# Nanobody variants against an ABM domain-containing protein from Cytophagales

Target, an ABM domain-containing protein from Cytophagales: MYARIVQVPLQPGAAEKATTYFRDTVGPALKQQTGFLNSRFLVNTDTNRCLMVTLWESAETRTAAETSGFLQNVLQHMKPFFAGLPTVDYYDVAVQVA

Starting nanobody (numbered sequentially, not by an antibody scheme): EVQLVESGGGLVQPGGSLRLSCAASGFTFSRYNMSWVRQAPGKGLEWVATIDSQPLFTDYVDSVKGRFTISRDNAKKSLYLQMNSLRAEDTAVYYCAKVSGKTGRIDSRGQGTLVTVSS

Structure prediction before any mutation:
């Protein structure tokens, strides 16, 4: 299981709109991506930052979602909600506790 | 080891242009946001511009907006700063800097390249 994590600060007051956009537009589109497992959209209300977590079956399907432009297009459409540049980081899921 | 090597600095008249380059090695360049920072004589470091890893987004300090353009070529592992309409206040040593994916802060920088804007 392979993670891609995006961290970004949000514009003042943008958290609800970004949450709605992620739920209504990004979520359904993610479900159509080959190898997509699940996602979390996390908001820290004290710092007004979010994490966009996507989990993938393989490093190859995670990479394909980037090289196809799908994940980049998501970030581009979410730009109005951002107060700064996103950072992207990549993890192997070493342990999952359900 | 991370290596960042800046070039393209020099002496230029006000209103002139320069293009700075940075050659990167020792890390996966395409995975990191990259910045230019500068240090004017007798001053602290000032952030100038940042470009994300993809790249899709740029951001600039207000004093350079509309005059400077940050860009990158991930295939060549290179970062650039196009500086137009240069002013005396732009005189500084310019550093290429790697942004940490963990903290969002600068974790490495090069030796710098000097830009002097003078009549």
């Amino acid at each position: 299981m392979y993670a891609r994590i995006v961290q970004v600060p949000l514009q003042p007051g943008a958290a609800e709109k970004a949450t709605t956009y992620f739920r209504d537009t990004v979520g359904p589109a993610l479900k159509q991506q080959t190898g997509f497992l699940n996602s979390r959209f996390l908001v820290n209300t004290d710092t007004n930052r979010c994490l966009m977590v996507t989990l993938w079956e393989s490093a190859e399907t995670r990479t394909a979602a980037e090289t196809s432009g799908f994940l980049q297009n998501v970030l581009q459409h979410m730009k109005p909600f951002f107060a700064g540049l996103p950072t992207v980081d990549y993890y192997d899921v070493a342990v999952q506790v359900a | 080891e991370v290596q960042l090597v800046e070039s393209g600095g020099g002496l230029v008249q006000p209103g002139g242009s320069l293009r700075l380059s940075c050659a990167a090695s020792g890390f996966t360049f395409s995975r990191y946001n990259m910045s230019w920072v500068r240090q004017a004589p007798g001053k602290g470091l000032e952030w100038v511009a940042t470009i994300d890893s993809q790249p899709l987004f740029t951001d600039y300090v207000d004093s350079v907006k509309g005059r400077f353009t940050i860009s990158r070529d991930n295939a060549k592992k290179s970062l650039y700063l196009q500086m137009n309409s240069l002013r005396a206040e732009d005189t500084a040593v310019y550093y290429c800097a790697k942004v940490s994916g963990k903290t969002g802060r600068i974790d490495s920088r090069g030796q710098g390249t000097l830009v002097t804007v003078s009549s």

All structures and binding effects described here were computed, not measured in a laboratory.

## CDR1 and CDR2 against target L85 and Y90

The first design, T50->I + D59->N, changed two binder CDR2 residues that rested against target L85. Predicted binding was weaker than for the starting nanobody, which remained the baseline. The variant could not be placed reliably on the target, so its contacts offered no explanation.

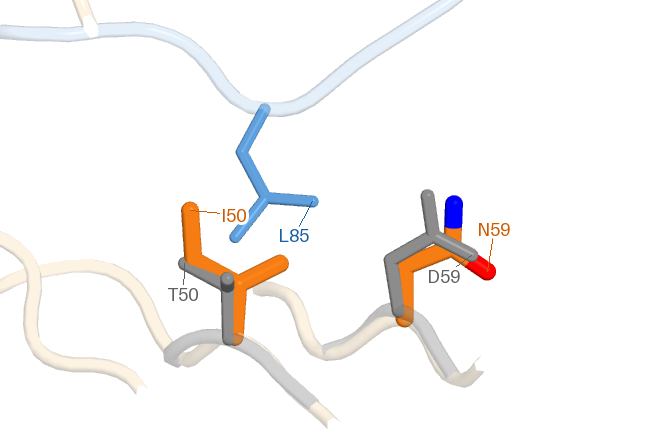
T50->I + D59->N near target L85, overlaid on the baseline pose, with old side chains in gray, new ones in orange and target residues in blue. Here and below, any dashes link polar atoms that lie close in one sampled model; the text follows the consensus of the predictions, so the two can differ.

In R31->H + I51->M, the CDR1 arginine had lain against target Y90 and close to target R62, while the isoleucine had only grazed target L85. Predicted affinity increased, and this design became the baseline. Binder H31 kept the Y90 contact, M51 stayed marginal, and binder Q54 shifted its packing from target Q72 to V88. Relief of repulsion between the two arginines was a plausible cause, although the changes were not tested separately.

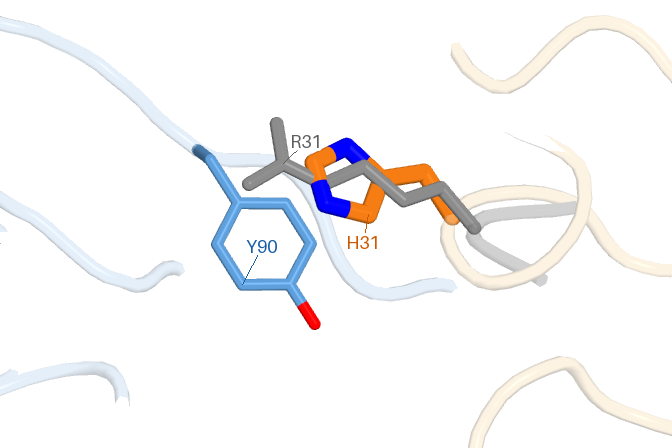
R31->H beside target Y90.

H31->Q + Q54->L replaced the histidine on target Y90 and a CDR2 glutamine that contacted target V88 and hydrogen-bonded to target R4, Y90 and, through its own backbone, Q72. The calculation strongly disfavored the pair. No dependable binding mode emerged. Leucine cannot form side-chain hydrogen bonds, which may have mattered, as may the loss of the histidine ring.

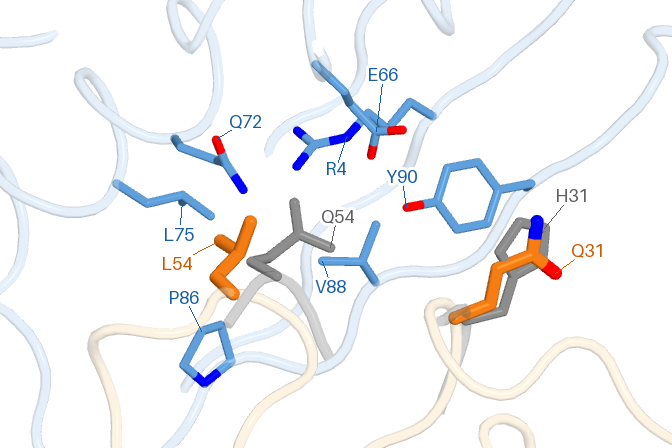
H31->Q + Q54->L on the baseline pose, with target R4, Q72, V88 and Y90.

## CDR3 and the target strand from T87 to D89

G101->N + G104->N added side chains to CDR3, where G101 had brushed target T87 and D89 and G104 had made no consistent contact. The modelled interaction became much stronger, and both changes entered the baseline. Binder N101 lay against T87 and D89 and hydrogen-bonded to D89, while binder N104 hydrogen-bonded to T87. The short amides probably suited this polar stretch of strand, and replacing glycines may also have steadied the loop. The share of each change was unresolved.

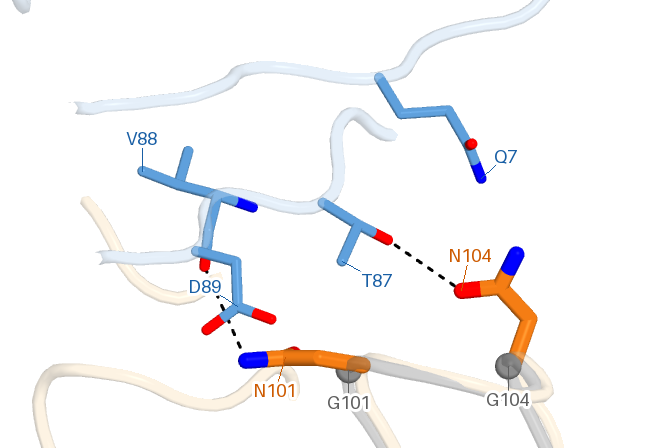
G101->N + G104->N with target Q7, T87, V88 and D89.

## The target helix, the F82 to P86 loop and adjoining strands

The design D52->Y + Q54->D altered an aspartate in faint contact with target L85 and P86, and the glutamine that now hydrogen-bonded to target R4 and Q72 and touched V88. Computed binding fell sharply. The model gave no trustworthy arrangement of the complex. Tyrosine may have crowded the target loop, and aspartate, despite a charge complementary to R4, may have been too short to replace glutamine.

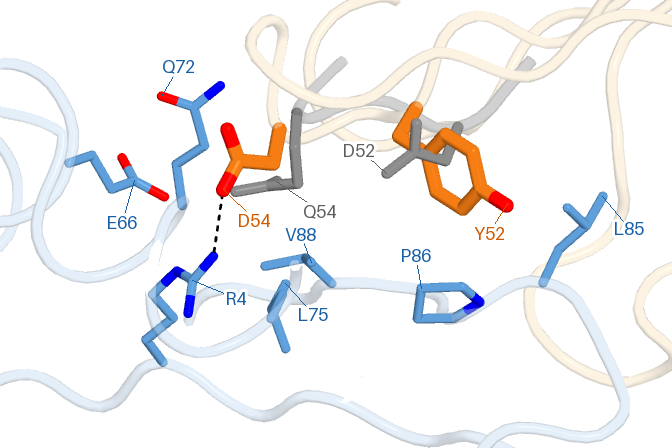
D52->Y + Q54->D among target R4, Q72, L85, P86 and V88.

N33->L + F57->L exchanged a CDR1 asparagine hydrogen-bonded to the backbone of target P86 and a CDR2 phenylalanine spanning target L75, Q76, K79, F82, L85 and P86. Predicted binding was far weaker, and the new contacts could not be assigned. Leucine at binder position 33 had no polar group for that hydrogen bond, and branched leucine at 57 may have fitted poorly between helix and loop.

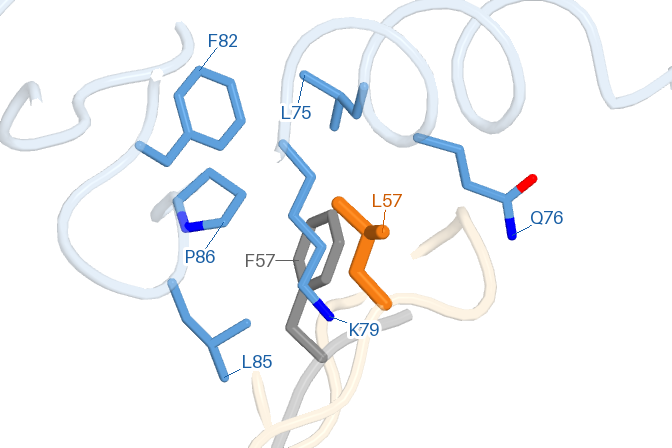
F57->L with target L75, Q76, K79, F82, L85 and P86.

Next, T50->Y + F57->W enlarged both the threonine on target L85 and the phenylalanine between the target helix and loop. The result was a large decrease in predicted affinity. The nanobody's position was uncertain, but either bulky ring could have exceeded the space around L85.

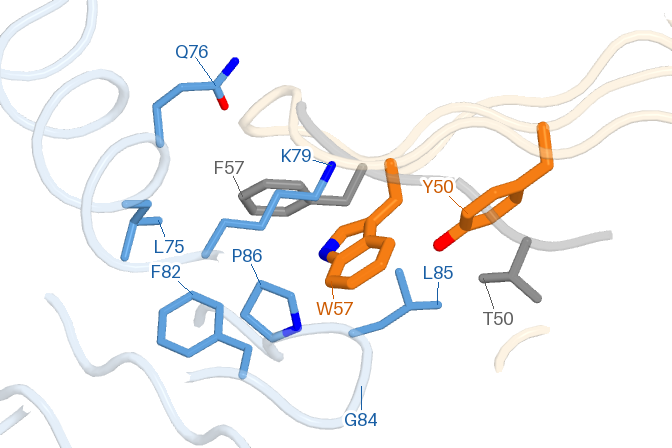
T50->Y + F57->W beside target L75, K79, F82, L85 and P86.

M51->L + D59->L involved two binder residues that only skimmed target L85 in the baseline. This design was heavily disfavored by the calculation. Binder L51 remained peripheral, whereas L59 settled against L85, so the contacts did not explain the result. Loss of the aspartate's charge or of a role within the nanobody was possible; an added hydrophobic contact was evidently not enough.

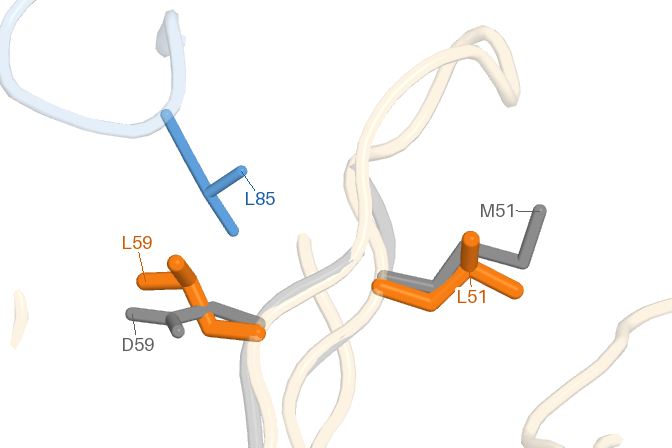
M51->L + D59->L near target L85.

With H31->R + Q54->D, the histidine on target Y90 returned to its starting identity, and the glutamine engaging target R4, Q72 and V88 became acidic. The modelled interaction weakened greatly, leaving no well-defined complex. Arginine may have restored the repulsion with target R62, while the shorter aspartate may have missed the glutamine's partners.

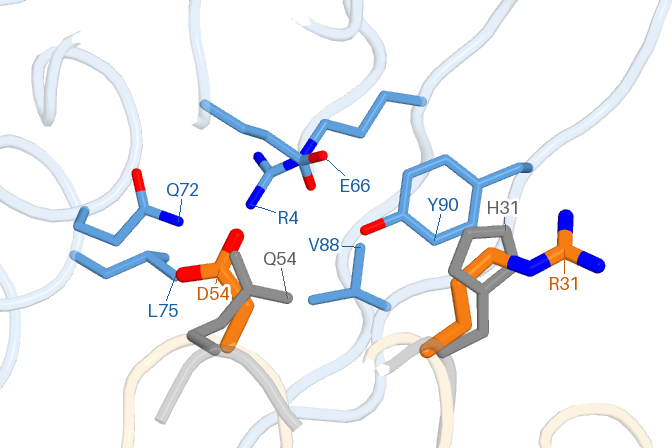
H31->R + Q54->D superimposed on the baseline pose, with target R4, E66, Q72, V88 and Y90.

T50->V + D59->L made two binder positions nonpolar: the threonine resting on target L85 and the aspartate at its fringe. Computed binding went down substantially. Both new side chains contacted L85, and binder L56 lost its contact with target Q76. These modest shifts hardly accounted for the effect, although the recurrence of D59->L in a disfavored design suggested that this edge preferred a polar residue.

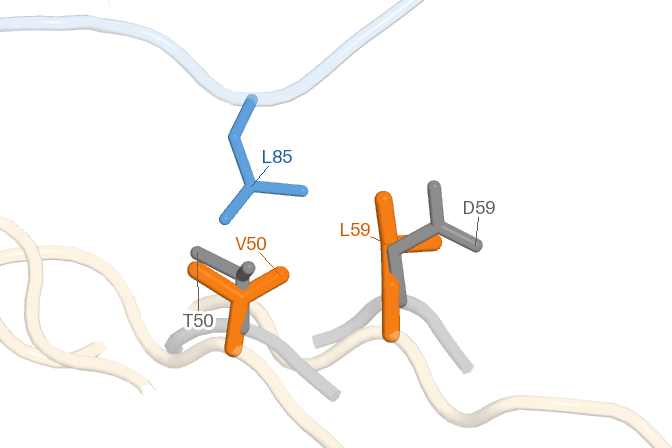
T50->V + D59->L around target L85.

In L56->A + T58->W, the leucine had lain along target helix residues Q72, L75 and Q76, and the threonine had scarcely reached target L85. Predicted affinity dropped steeply. Binder A56 made only glancing contact with the helix and W58 found no lasting partner, though binder D52 gained a contact with target P86. Reduced coverage of the helix was a likely cost that the tryptophan did not offset.

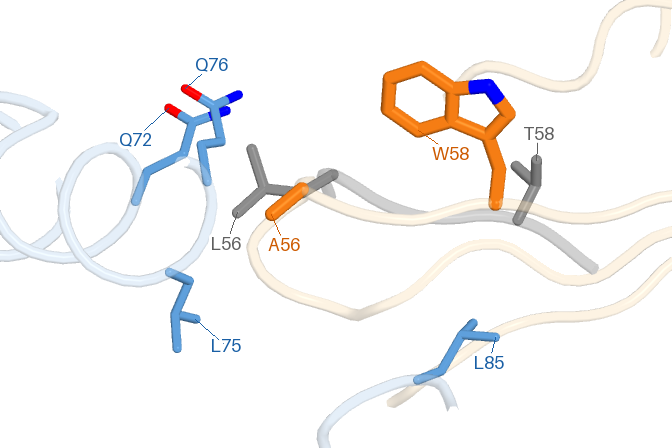
L56->A + T58->W with target Q72, L75, Q76 and L85.

N33->Y + F57->D replaced the asparagine bonded to the target P86 backbone and the phenylalanine whose target neighbors included L75, F82 and L85. Binding was predicted to be much weaker, and no reliable placement was found. Burying a carboxylate among those nonpolar residues would probably be costly even with target K79 nearby, and tyrosine was unlikely to reproduce the asparagine's bonding geometry.

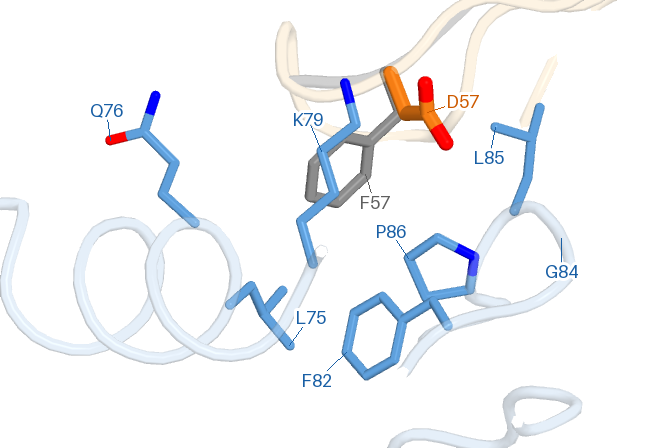
F57->D on the baseline pose, among target L75, K79, F82, L85 and P86.

The pair N33->Q + N104->L changed asparagines that hydrogen-bonded to the target P86 backbone and to target T87, respectively. The calculation disfavored it by a wide margin. Its interface remained unresolved. Glutamine kept the amide but may have extended it too far, and leucine had no side-chain group to bond with T87.

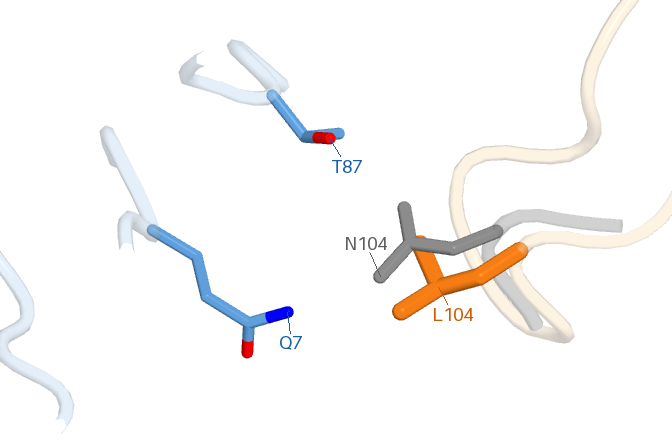
N104->L overlaid on the baseline pose near target Q7 and T87.

N33->A + L56->H substituted the same CDR1 partner of target P86, along with the leucine on target Q72, L75 and Q76. A large fall in computed binding followed, without a credible bound structure. Alanine could not supply the side-chain hydrogen bond, and the more polar histidine may have been a poor match for the surface around L75.

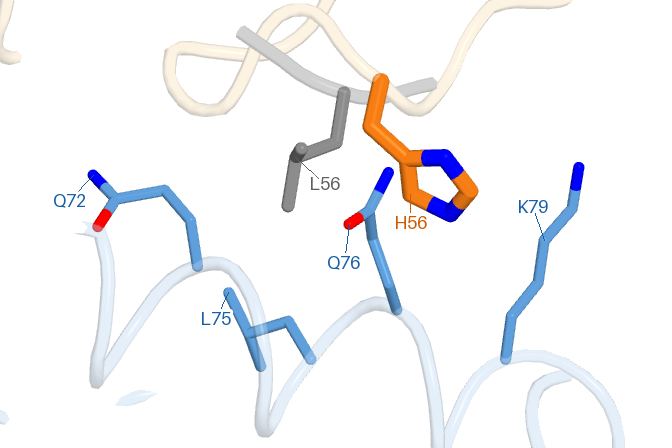
L56->H on the baseline pose, beside target Q72, L75, Q76 and K79.

H31->K + Q54->L put a positive charge at the binder position touching target Y90 and a nonpolar residue at the one engaging target R4, Q72 and V88. Predicted affinity decreased greatly. The contacts were too uncertain to interpret, but lysine could have repelled target R62, and leucine again lacked the glutamine's amide.

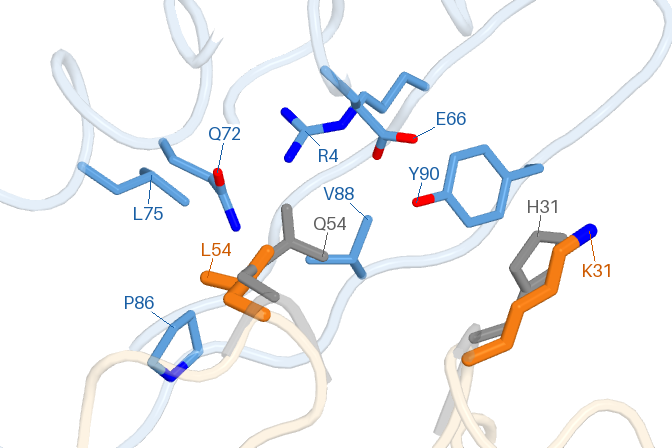
H31->K + Q54->L with target R4, Q72, V88 and Y90.

L56->I + F57->M reshaped adjacent hydrophobic residues. The leucine had contacted target Q72, L75 and Q76, and the phenylalanine target L75, Q76, K79, F82, L85 and P86. Predicted binding was stronger, and the design became the new baseline. Binder I56 now reached target L75, Q76, K79, F82 and P86, with its backbone hydrogen-bonded to K79, while binder M57 covered target K79, F82, G84 and L85. Binder D52 also closed against target L85 and P86, and the backbone of binder P55 bonded to target Q72. The loop appeared to have reseated, with isoleucine taking over much of the phenylalanine's site and flexible methionine following the target loop. Neither change could be credited alone.

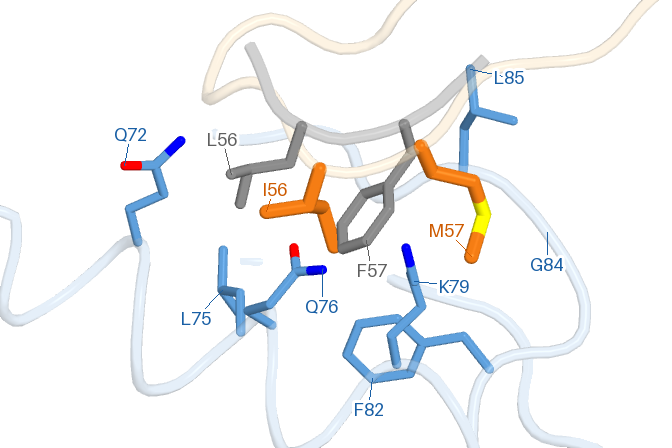
L56->I + F57->M with target Q72, L75, Q76, K79, F82, G84 and L85.

## The target segment from L85 to Y90

T50->Y + N101->Y introduced aromatic rings in place of the threonine on target L85 and the asparagine on target T87 and D89, which in this baseline hydrogen-bonded to the target V88 backbone. The modelled interaction became far weaker. No convincing orientation was obtained; crowding at either site or loss of the backbone bond could have been responsible.

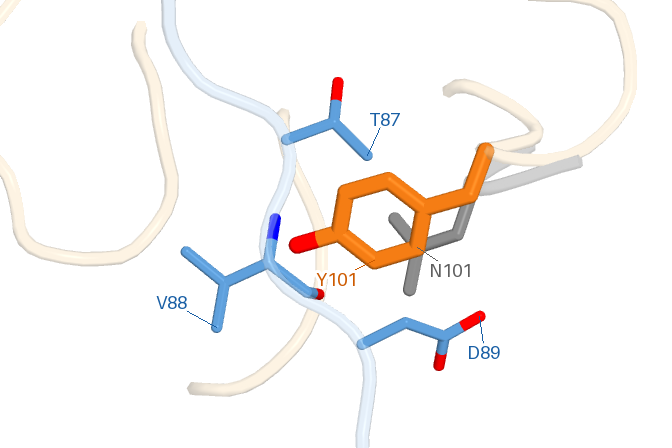
N101->Y superimposed on the baseline pose, with target T87, V88 and D89.

In H31->N + S53->H, the histidine had rested on target Y90 and the serine had lightly touched target V88. The calculation strongly disfavored this design and left its binding geometry in doubt. Asparagine may have offered Y90 less surface, and a ring at binder position 53 may have lacked room.

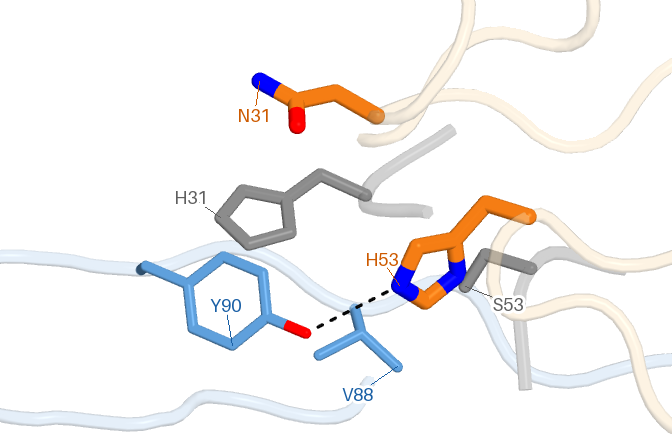
H31->N + S53->H near target V88 and Y90.

H31->A + T50->V removed the ring facing target Y90 and swapped a hydroxyl for a methyl group beside target L85. Computed binding went down sharply. Binder A31 and V50 retained the same partners, so the contact pattern did not explain the drop. A smaller contact area on Y90 or a lost polar role of the threonine was plausible.

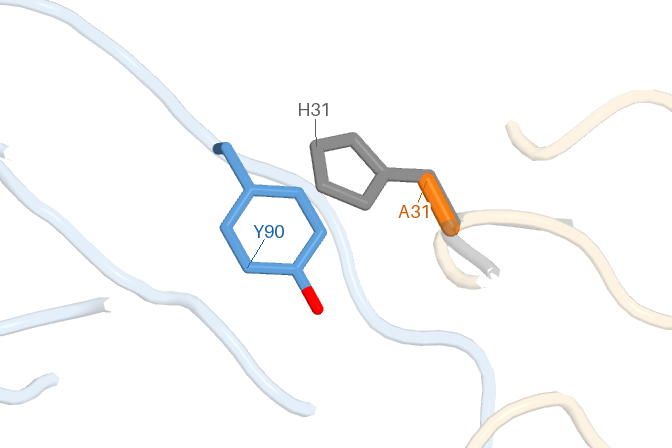
H31->A beside target Y90.

## The interface as a whole

The best design carried R31->H + I51->M + L56->I + F57->M + G101->N + G104->N. Its predicted binding was much stronger than that of the starting nanobody, and its interface was modelled with confidence.

Best design: EVQLVESGGGLVQPGGSLRLSCAASGFTFSHYNMSWVRQAPGKGLEWVATMDSQPIMTDYVDSVKGRFTISRDNAKKSLYLQMNSLRAEDTAVYYCAKVSNKTNRIDSRGQGTLVTVSS

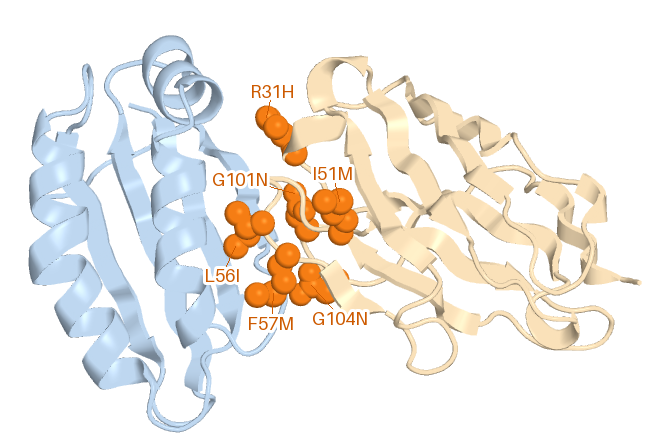
The whole complex, with the target in pale blue, the binder in pale orange and side chains that differ from the start as orange spheres.

For this target, the predictions favored a hydrophobic center flanked by hydrogen bonds. Binder positions 56 and 57 covered the helix and loop around target L75, K79, F82, L85 and P86, with isoleucine and methionine the best pair tried. Amide side chains were favored around them: binder N33 for the target P86 backbone, Q54 for target R4, and N101 and N104 for the target strand from T87 to D89. Binder H31 suited target Y90, and the small polar binder residues T50 and D52 lay against target L85.

The predictions argued against arginine or lysine at binder position 31, near target R62, and against replacing those amides. They also disfavored designs with bulky rings at binder positions 50, 52, 53 or 58, nonpolar residues at 50 or 59, alanine or histidine at 56, and leucine, tryptophan or aspartate at 57. Because every design changed two residues, these single-position preferences remained inferences. Overall, the calculation favored a well-shaped nonpolar pair at 56 and 57, with polar side chains kept around it, over added bulk or hydrophobicity.